# Side-chain replacements in a nanobody directed at odorant binding protein 19

## The starting design

The starting design was a nanobody (VHH) modelled against odorant binding protein 19 of the ladybird Harmonia axyridis. Structures and binding outcomes all came from computation, and none was tested by experiment.

Target sequence: MKIVLVILLVASVWTGSKGYTSDEWKDFMRNLEAECQKETGVEYAKVLKAKEDESIDKSDKLLLKFVYCVSKTAGFVDDETNLNRDTMKMHLQNFGVSDDDLTKSFQVCSKKTETDIQIQVALFYECFHRYLPLKMKNN

Starting nanobody sequence: QVQLVESGGALVQPGGSLRLSCAASGFTVRDMLIRWYRQAPGKEREWVAGMLPGTSIISYEDSVKGRFTISRDDARNTVYLQMNSLKPEDTAVYYCNVQRRRDYWGQGTQVTVSS

Structure prediction before any mutation:
Amino acid sequence: MKIVLVILLVASVWTGSKGYTSDEWKDFMRNLEAECQKETGVEYAKVLKAKEDESIDKSDKLLLKFVYCVSKTAGFVDDETNLNRDTMKMHLQNFGVSDDDLTKSFQVCSKKTETDIQIQVALFYECFHRYLPLKMKNN
Amino acid sequence: QVQLVESGGALVQPGGSLRLSCAASGFTVRDMLIRWYRQAPGKEREWVAGMLPGTSIISYEDSVKGRFTISRDDARNTVYLQMNSLKPEDTAVYYCNVQRRRDYWGQGTQVTVSS
Repeated sequence: MKIVLVILLVASVWTGSKGYTSDEWKDFMRNLEAECQKETGVEYAKVLKAKEDESIDKSDKLLLKFVYCVSKTAGFVDDETNLNRDTMKMHLQNFGVSDDDLTKSFQVCSKKTETDIQIQVALFYECFHRYLPLKMKNN
Repeated sequence: QVQLVESGGALVQPGGSLRLSCAASGFTVRDMLIRWYRQAPGKEREWVAGMLPGTSIISYEDSVKGRFTISRDDARNTVYLQMNSLKPEDTAVYYCNVQRRRDYWGQGTQVTVSS
């Protein structure tokens, strides 16, 4: 809880006097999540709980659809469920994530272990959130 | 119905400039993740530049920073890649890619930088 507040403040300060880019990114993600919420019908409470738990309930079909919708629309995954490193770098360019940290997270998190696409995307979300927890949180 | 039509590829001398265009129909480019890729002979396709939907958030591959500029003209529903200070290593087929729930690719346009 304290760590989350500190990192959010640091992330905002990192983008500093150019808060326009950080604010634009936050607005983009907020709008994207709202669109996916509307499209899937997932309850907002379920989304919030998943963010707090840093874990996706794999028995919740609407939540799985939501996570998939967000990941596809943001460009984190392609049609073959492959992670797109360059798109992730684009999203994270102003949040203090080093190339080394991104590379290490990809080495750990990019392997596909499930044939169910929505389950696989949920596993990607959990892995990256765990590996880059304080820098991946949506403001 | 959905189409991406690329143009602007040419043979140019080192130091020259080209502007690639990617005209879209059947969707609004403002709502799409926009990316340019290139593929040189015998190499894997590599990302060149990208722009997040409905934003001015742009990123470039390191070797093209300062030389290439991605842009979007929402009124013409067209994406551009302005390429300046071209080098022989920029020789490749360049691809426009857009994504929302699905990927769409242009046909590619050949850029050749040679004396």

Residues are numbered sequentially along each chain, without an antibody numbering scheme. Leu33 in CDR1 and Leu52 in CDR2 rested against target Met90, while CDR2 also covered target Glu24, Trp25, Phe28 and His91. The nanobody's Arg35 hydrogen-bonded to target Thr87, and framework residues Tyr37 and Trp47 met target Asn84 and Asp86. In CDR3, Arg100 and Arg101 formed salt bridges with target Glu35 and Glu39, respectively.

## The helical face and its acidic residues

The first mutant combined L33I, I57L, I58T and R100Y, and computed binding went up. Ile33 touched target Ala74 as well as Met90, and Leu57 added target Thr21 to its neighbours. Tyr100 exchanged the salt bridge to target Glu35 for a hydrogen bond and leaned on target Thr73. Broader packing may have outweighed the backbone hydrogen bonds lost at nanobody positions 58 and 99, though no single replacement could be credited. This mutant became the running best.

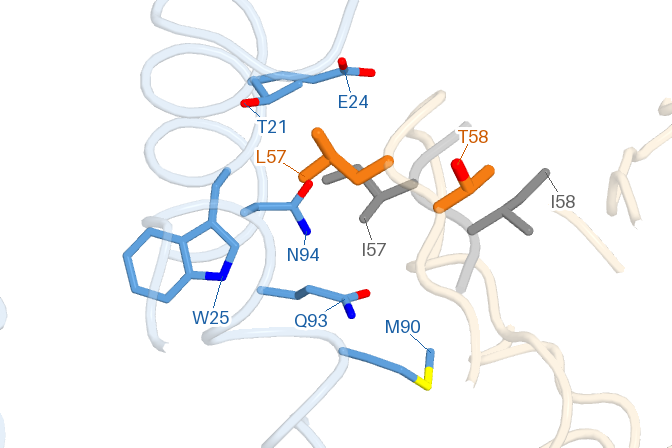
I57L and I58T near target Thr21, Glu24, Trp25 and Gln93, with old side chains in gray, new ones in orange and target residues in blue. Here and below, any dashes link polar atoms that lie close in one sampled model; a bond that most other predictions lack is treated as absent in the text.

I34K with R101G was predicted to weaken binding greatly. The nanobody's Ile34 had only grazed the target, but its Arg101 had paired with target Glu35 and Glu39 and hydrogen-bonded to Lys72 and Thr73. Glycine kept none of these bonds, and leaving the acidic patch without a positive partner was the likely cost.

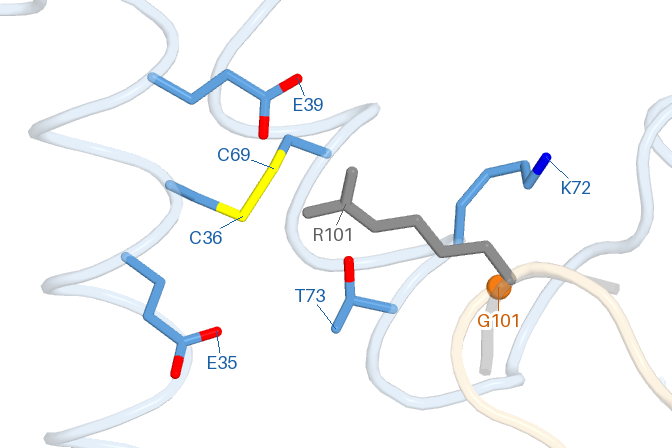
R101G beside target Glu35, Glu39, Lys72 and Thr73.

The calculation strongly disfavored I33L, I34K, S56T and Q99R together. No reliable binding orientation emerged, so new contacts could not be assessed. The replacements affected Ile33, which had touched target Ala74 and Met90, and Ser56, which had bonded to target Glu24, but the cause remained unclear.

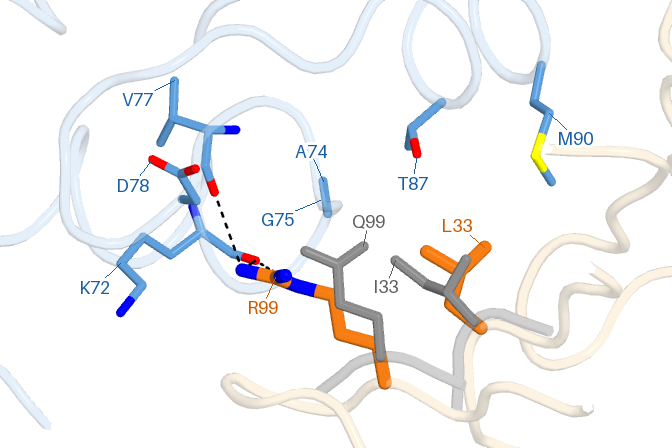
Q99R and I33L with target Lys72, Ala74, Gly75, Val77 and Met90.

Pairing I34K with T55S left computed binding essentially unchanged. Ser55 hydrogen-bonded to target Glu24, where threonine had simply rested, while Leu57 lost touch with target Thr21. Lys34 stayed peripheral, suggesting that lysine was tolerable there. The running best was retained.

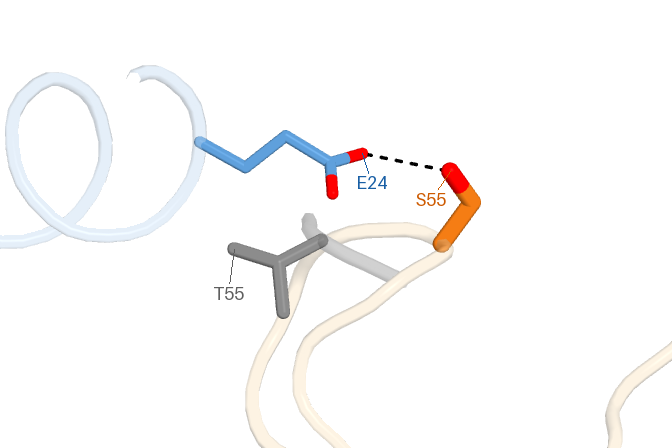
T55S next to target Glu24, with the old nanobody laid onto the new pose.

A mutant carrying I34L, M51L, G54Y and S56D was predicted to destabilize the complex markedly. Asp56 kept the backbone hydrogen bond to target Glu24 but replaced a bonding hydroxyl with a negative charge beside that glutamate. Repulsion was a plausible cause, since both new leucines remained marginal and Tyr54 found no steady partner.

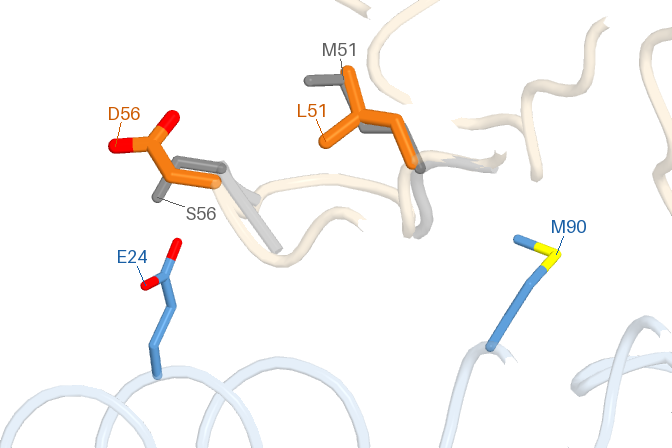
S56D and M51L with target Glu24 and Met90.

Computed binding fell sharply with R35H, L57N, Y100N and R101Y. His35 still touched target Thr87 but no longer hydrogen-bonded to it. Asn57 gave up leucine's packing around target Trp25 for a bond to the backbone of target Met90. Neither Asn100 nor Tyr101 engaged the target glutamates, so both nonpolar and electrostatic support appeared to have been lost.

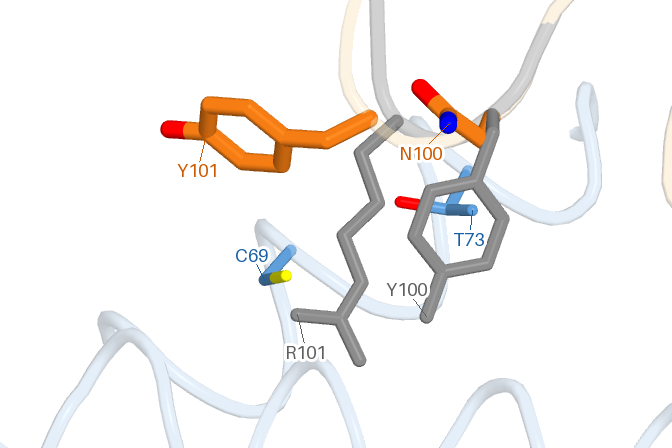
R101Y and Y100N near target Cys69 and Thr73, with the old nanobody laid onto the new pose.

## CDR2 and the surface around target Met90

G50M, L52Y, S56H and R101Q were together predicted to weaken binding severely, and the nanobody could not be placed with confidence. Larger side chains at positions 50 and 52 may have crowded target Met90 and His91. Glutamine also lacked the charge with which Arg101 had held the acidic patch.

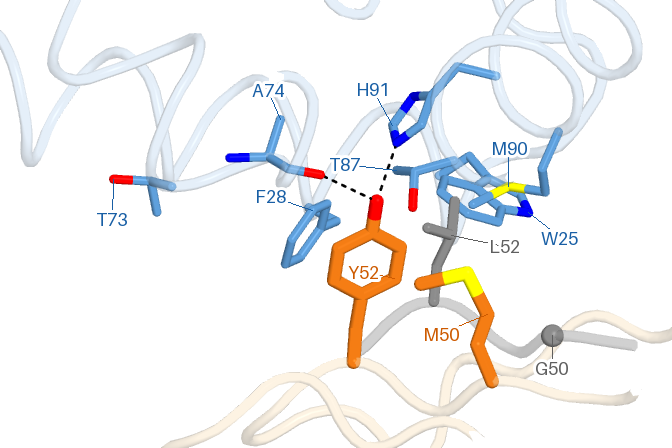
L52Y and G50M among target Trp25, Phe28, Met90 and His91.

The combination of D31G, I33L, L57S and T58A was heavily disfavored by the calculation. Ser57 only brushed target Lys18, whereas leucine had covered Thr21, Glu24 and Trp25, and Leu33 lost target Ala74. The pose shifted, and the framework lost contacts with target Asp86 and Lys89. Nanobody positions 31 and 58 had contributed little, making the lost packing the more plausible explanation.

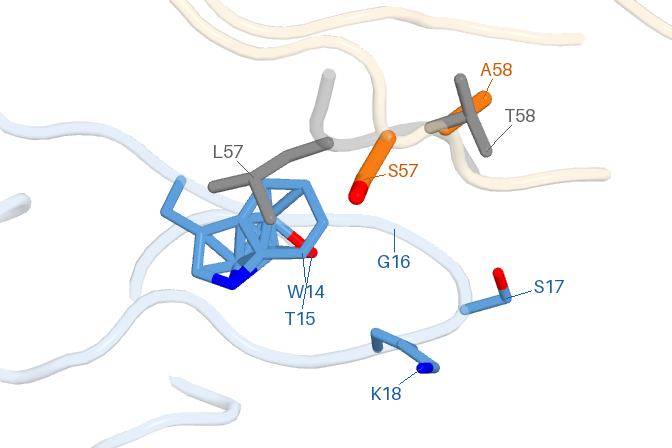
L57S and T58A near target Trp14 through Lys18, with the old nanobody laid onto the new pose.

M32Y, G54K, T55S and R101G were jointly predicted to strengthen binding. In a shifted pose, Lys54 formed a salt bridge with target Glu35 and lay against Thr73, while Gly101 made a main-chain hydrogen bond with target Asp79. Ser55 moved from target Glu24 to Phe28, Ser56 released Glu24, and Tyr32 made no steady contact. The nanobody's Arg35 gained a bond to target Asn84. Removing Arg101 was probably acceptable here because Lys54 supplied another positive partner for Glu35. All four replacements were carried into the new running best.

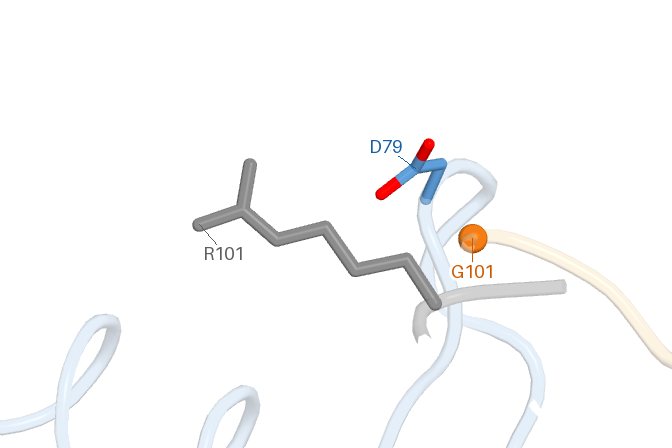
R101G beside target Asp79, with the old nanobody laid onto the new pose.

With R35V, L52V, L57V and G101N, computed binding dropped steeply and no dependable pose was found. The nanobody's Leu52 and Leu57 had both contacted target Tyr20 and Phe28, and the shorter valines may have failed to reach these rings. Val35 could not reproduce arginine's hydrogen bonds to target Asn84 and Thr87.

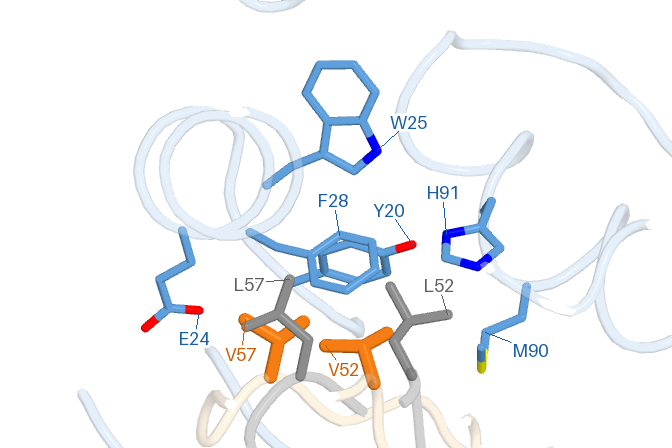
L52V and L57V with target Tyr20, Trp25, Phe28, Met90 and His91.

A large predicted destabilization followed I33V, L52M, S59L and D103E. Val33 withdrew from target Thr87 and Met90, and Met52 kept target Phe28 and His91 but lost Tyr20 and Met90. Leu59 retained target Met90 but not Gln93. Although Glu103 gained a hydrogen bond to target Asn84, this apparently did not offset the looser central packing.

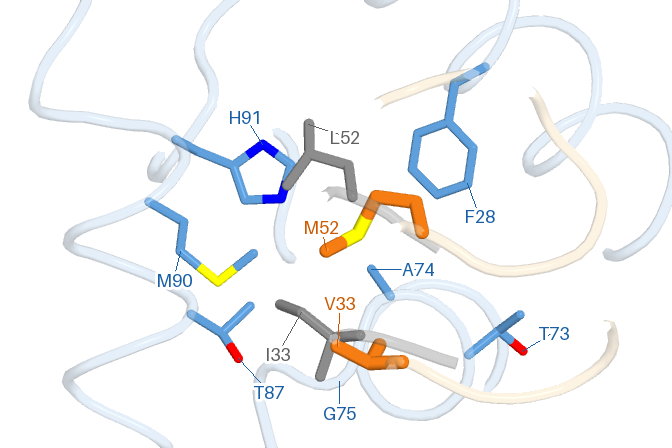
L52M and I33V near target Phe28, Ala74, Thr87, Met90 and His91.

The mutant with R35N, L52N, P53Y and Q99I was also strongly disfavored, and its placement on the target was uncertain. It put a polar amide at position 52, where leucine had sat among aromatic residues, and a bulky ring where Pro53 had met target Phe28 and Ala74. Isoleucine also lacked the amide of Gln99, which had bonded to the backbone of target Gly75 and Val77. Any of these, or the shortening of Arg35, could have contributed.

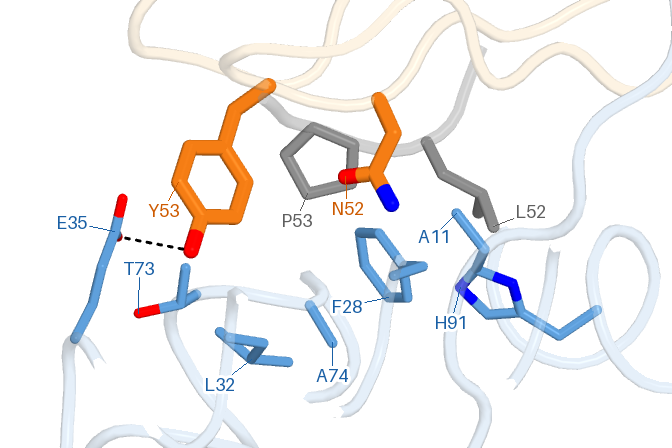
L52N and P53Y with target Phe28, Thr73, Ala74 and His91.

## CDR1, CDR3 and the target's loops

Computed binding went down with I33V, I34R, G101K and D103Y. Val33 kept target Met90 but lost Thr87, and Arg34 remained peripheral. Lys101 lost the main-chain bond to target Asp79 without forming a salt bridge, and Gln99 released target Gly75. These losses seemed to outweigh the new packing and hydrogen bond between Tyr103 and target Asn84.

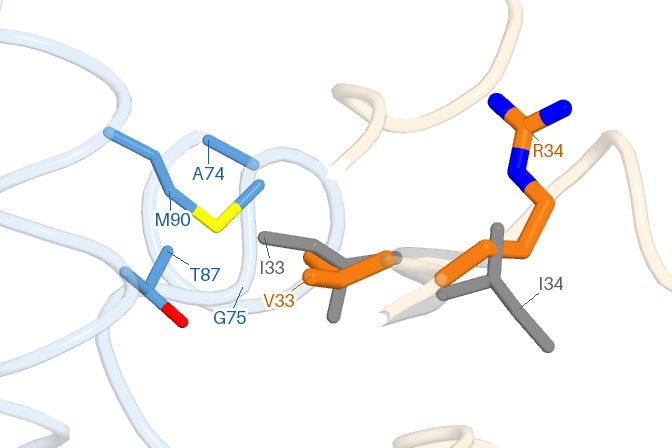
I33V and I34R near target Ala74, Gly75, Thr87 and Met90.

I34K together with T58A was predicted to stabilize the complex. Ala58 preserved threonine's main-chain hydrogen bond with target Tyr20, which needs no particular side chain. Lys34 only skimmed target Met90, and the nanobody's Tyr60 lost a bond to target Gln93, so the contacts did not explain the gain. Both replacements entered the running best.

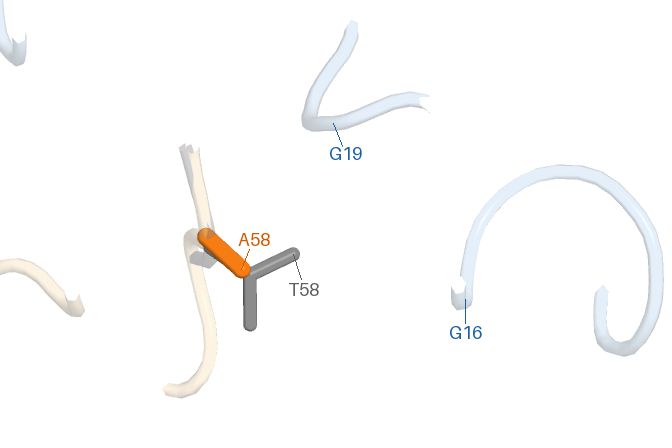
T58A near target Gly16 and Gly19.

I33W, K34H, S59A and G101T together lowered computed binding substantially. Trp33 made broad contact with target Gly75, Thr87, Met90 and His91 and bonded to the backbone of Ala74, while Ala59 exchanged target Gln93 for Tyr20 and Met90. However, the nanobody's Leu52, Pro53 and Leu57 lost target Met90, Ala74 and Trp25, respectively, suggesting that the large indole had displaced CDR2. Thr101 also lost the bond to target Asp79, and His34 had no steady contact.

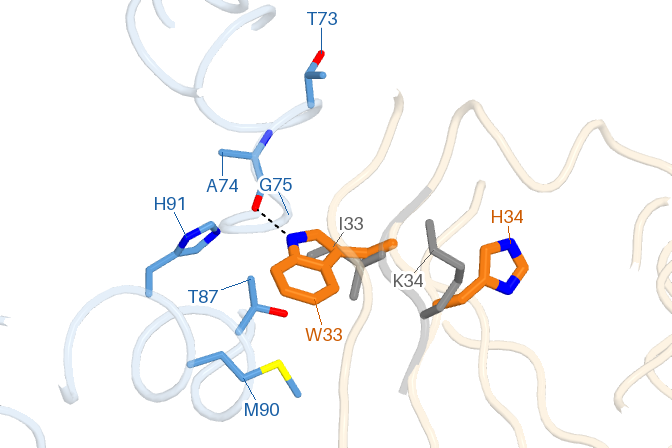
I33W and K34H with target Ala74, Gly75, Thr87, Met90 and His91.

## The acidic patch and target Lys72

The calculation disfavored K54G, L57G, Q99W and G101R by a wide margin. The pose shifted, Arg101 regained its salt bridges with target Glu35 and Glu39, and Trp99 settled against target Lys72, Gly75 and Asp78. Yet the two glycines gave up Lys54's salt bridge and Leu57's packing on the aromatic residues, and the nanobody's Asp62 approached the like-charged target Asp99. Restoring the arginine apparently could not compensate.

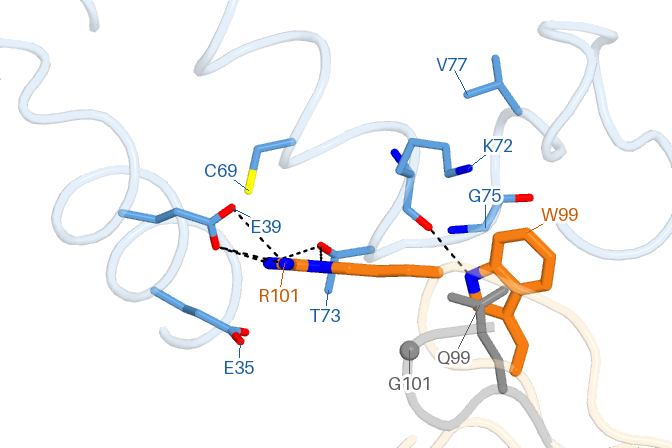
Q99W and G101R near target Glu35, Glu39, Lys72 and Thr73, with the old nanobody laid onto the new pose.

K54V with G101M was predicted to weaken binding considerably. Val54 could not pair with target Glu35, and Met101 left target Asp79 for Lys72. As the pose shifted, Ile33 lost target Thr87 and Met90, and Arg35 lost target Asn84. Neither position 54 nor 101 now offered a positive charge, which probably left the acidic patch unmatched.

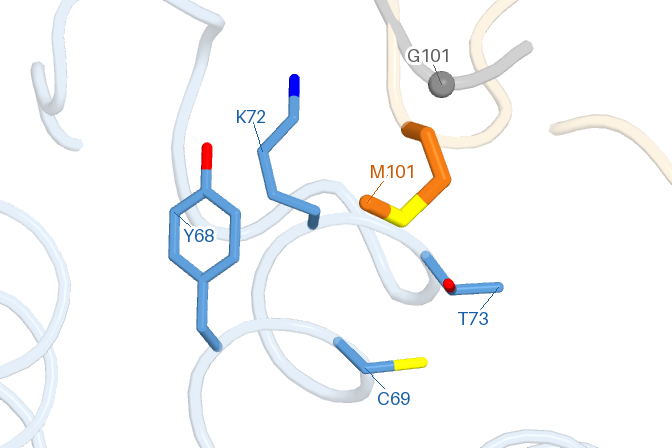
G101M near target Tyr68, Cys69, Lys72 and Thr73, with the old nanobody laid onto the new pose.

## The resulting interface

The best design overall was the mutant that added I34K and T58A. Relative to the start it carried M32Y, L33I, I34K, G54K, T55S, I57L, I58A, R100Y and R101G. Its computed binding was far stronger, and its interface was predicted with confidence.

Final nanobody sequence: QVQLVESGGALVQPGGSLRLSCAASGFTVRDYIKRWYRQAPGKEREWVAGMLPKSSLASYEDSVKGRFTISRDDARNTVYLQMNSLKPEDTAVYYCNVQYGRDYWGQGTQVTVSS

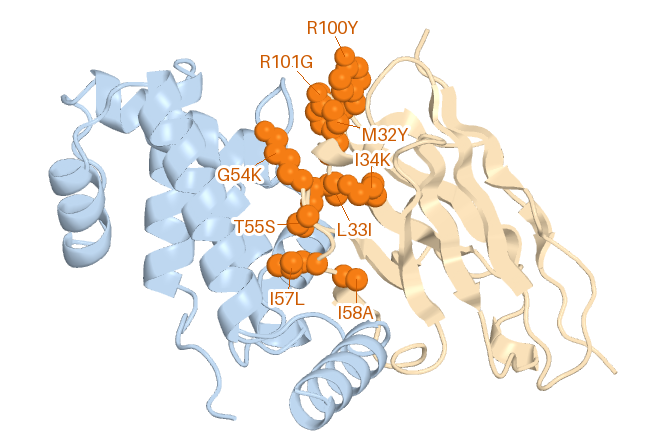
The final complex, with the target in pale blue, the nanobody in pale orange and the side chains that differ from the start as orange spheres.

Because replacements were always combined, the preferences of individual positions remained inferences. The predictions favored medium-sized aliphatic side chains at the centre: Ile33 against target Thr87 and Met90, and Leu52 and Leu57 across target Tyr20, Trp25, Phe28, Met90 and His91, with the compact Pro53 alongside. They also favored a long positive side chain for target Glu35, supplied by Lys54 in the final pose and by CDR3 arginine earlier.

Around this centre, the favored design used Arg35 to hydrogen-bond with target Asn84 and Thr87, and Gln99 to bond with the backbone of target Gly75 and Val77. The small Ala58 and Gly101 made main-chain bonds to target Tyr20 and Asp79. Framework residues Tyr37 and Trp47 covered target Asp86, and Tyr60 lay along target Gly16 through Gly19.

The predictions argued against shrinking Leu52 or Leu57 or making them polar, shortening Arg35, and placing bulky rings at nanobody positions 33, 52 or 53. They likewise disfavored putting an acidic side chain beside target Glu24 or leaving target Glu35 without a positive partner.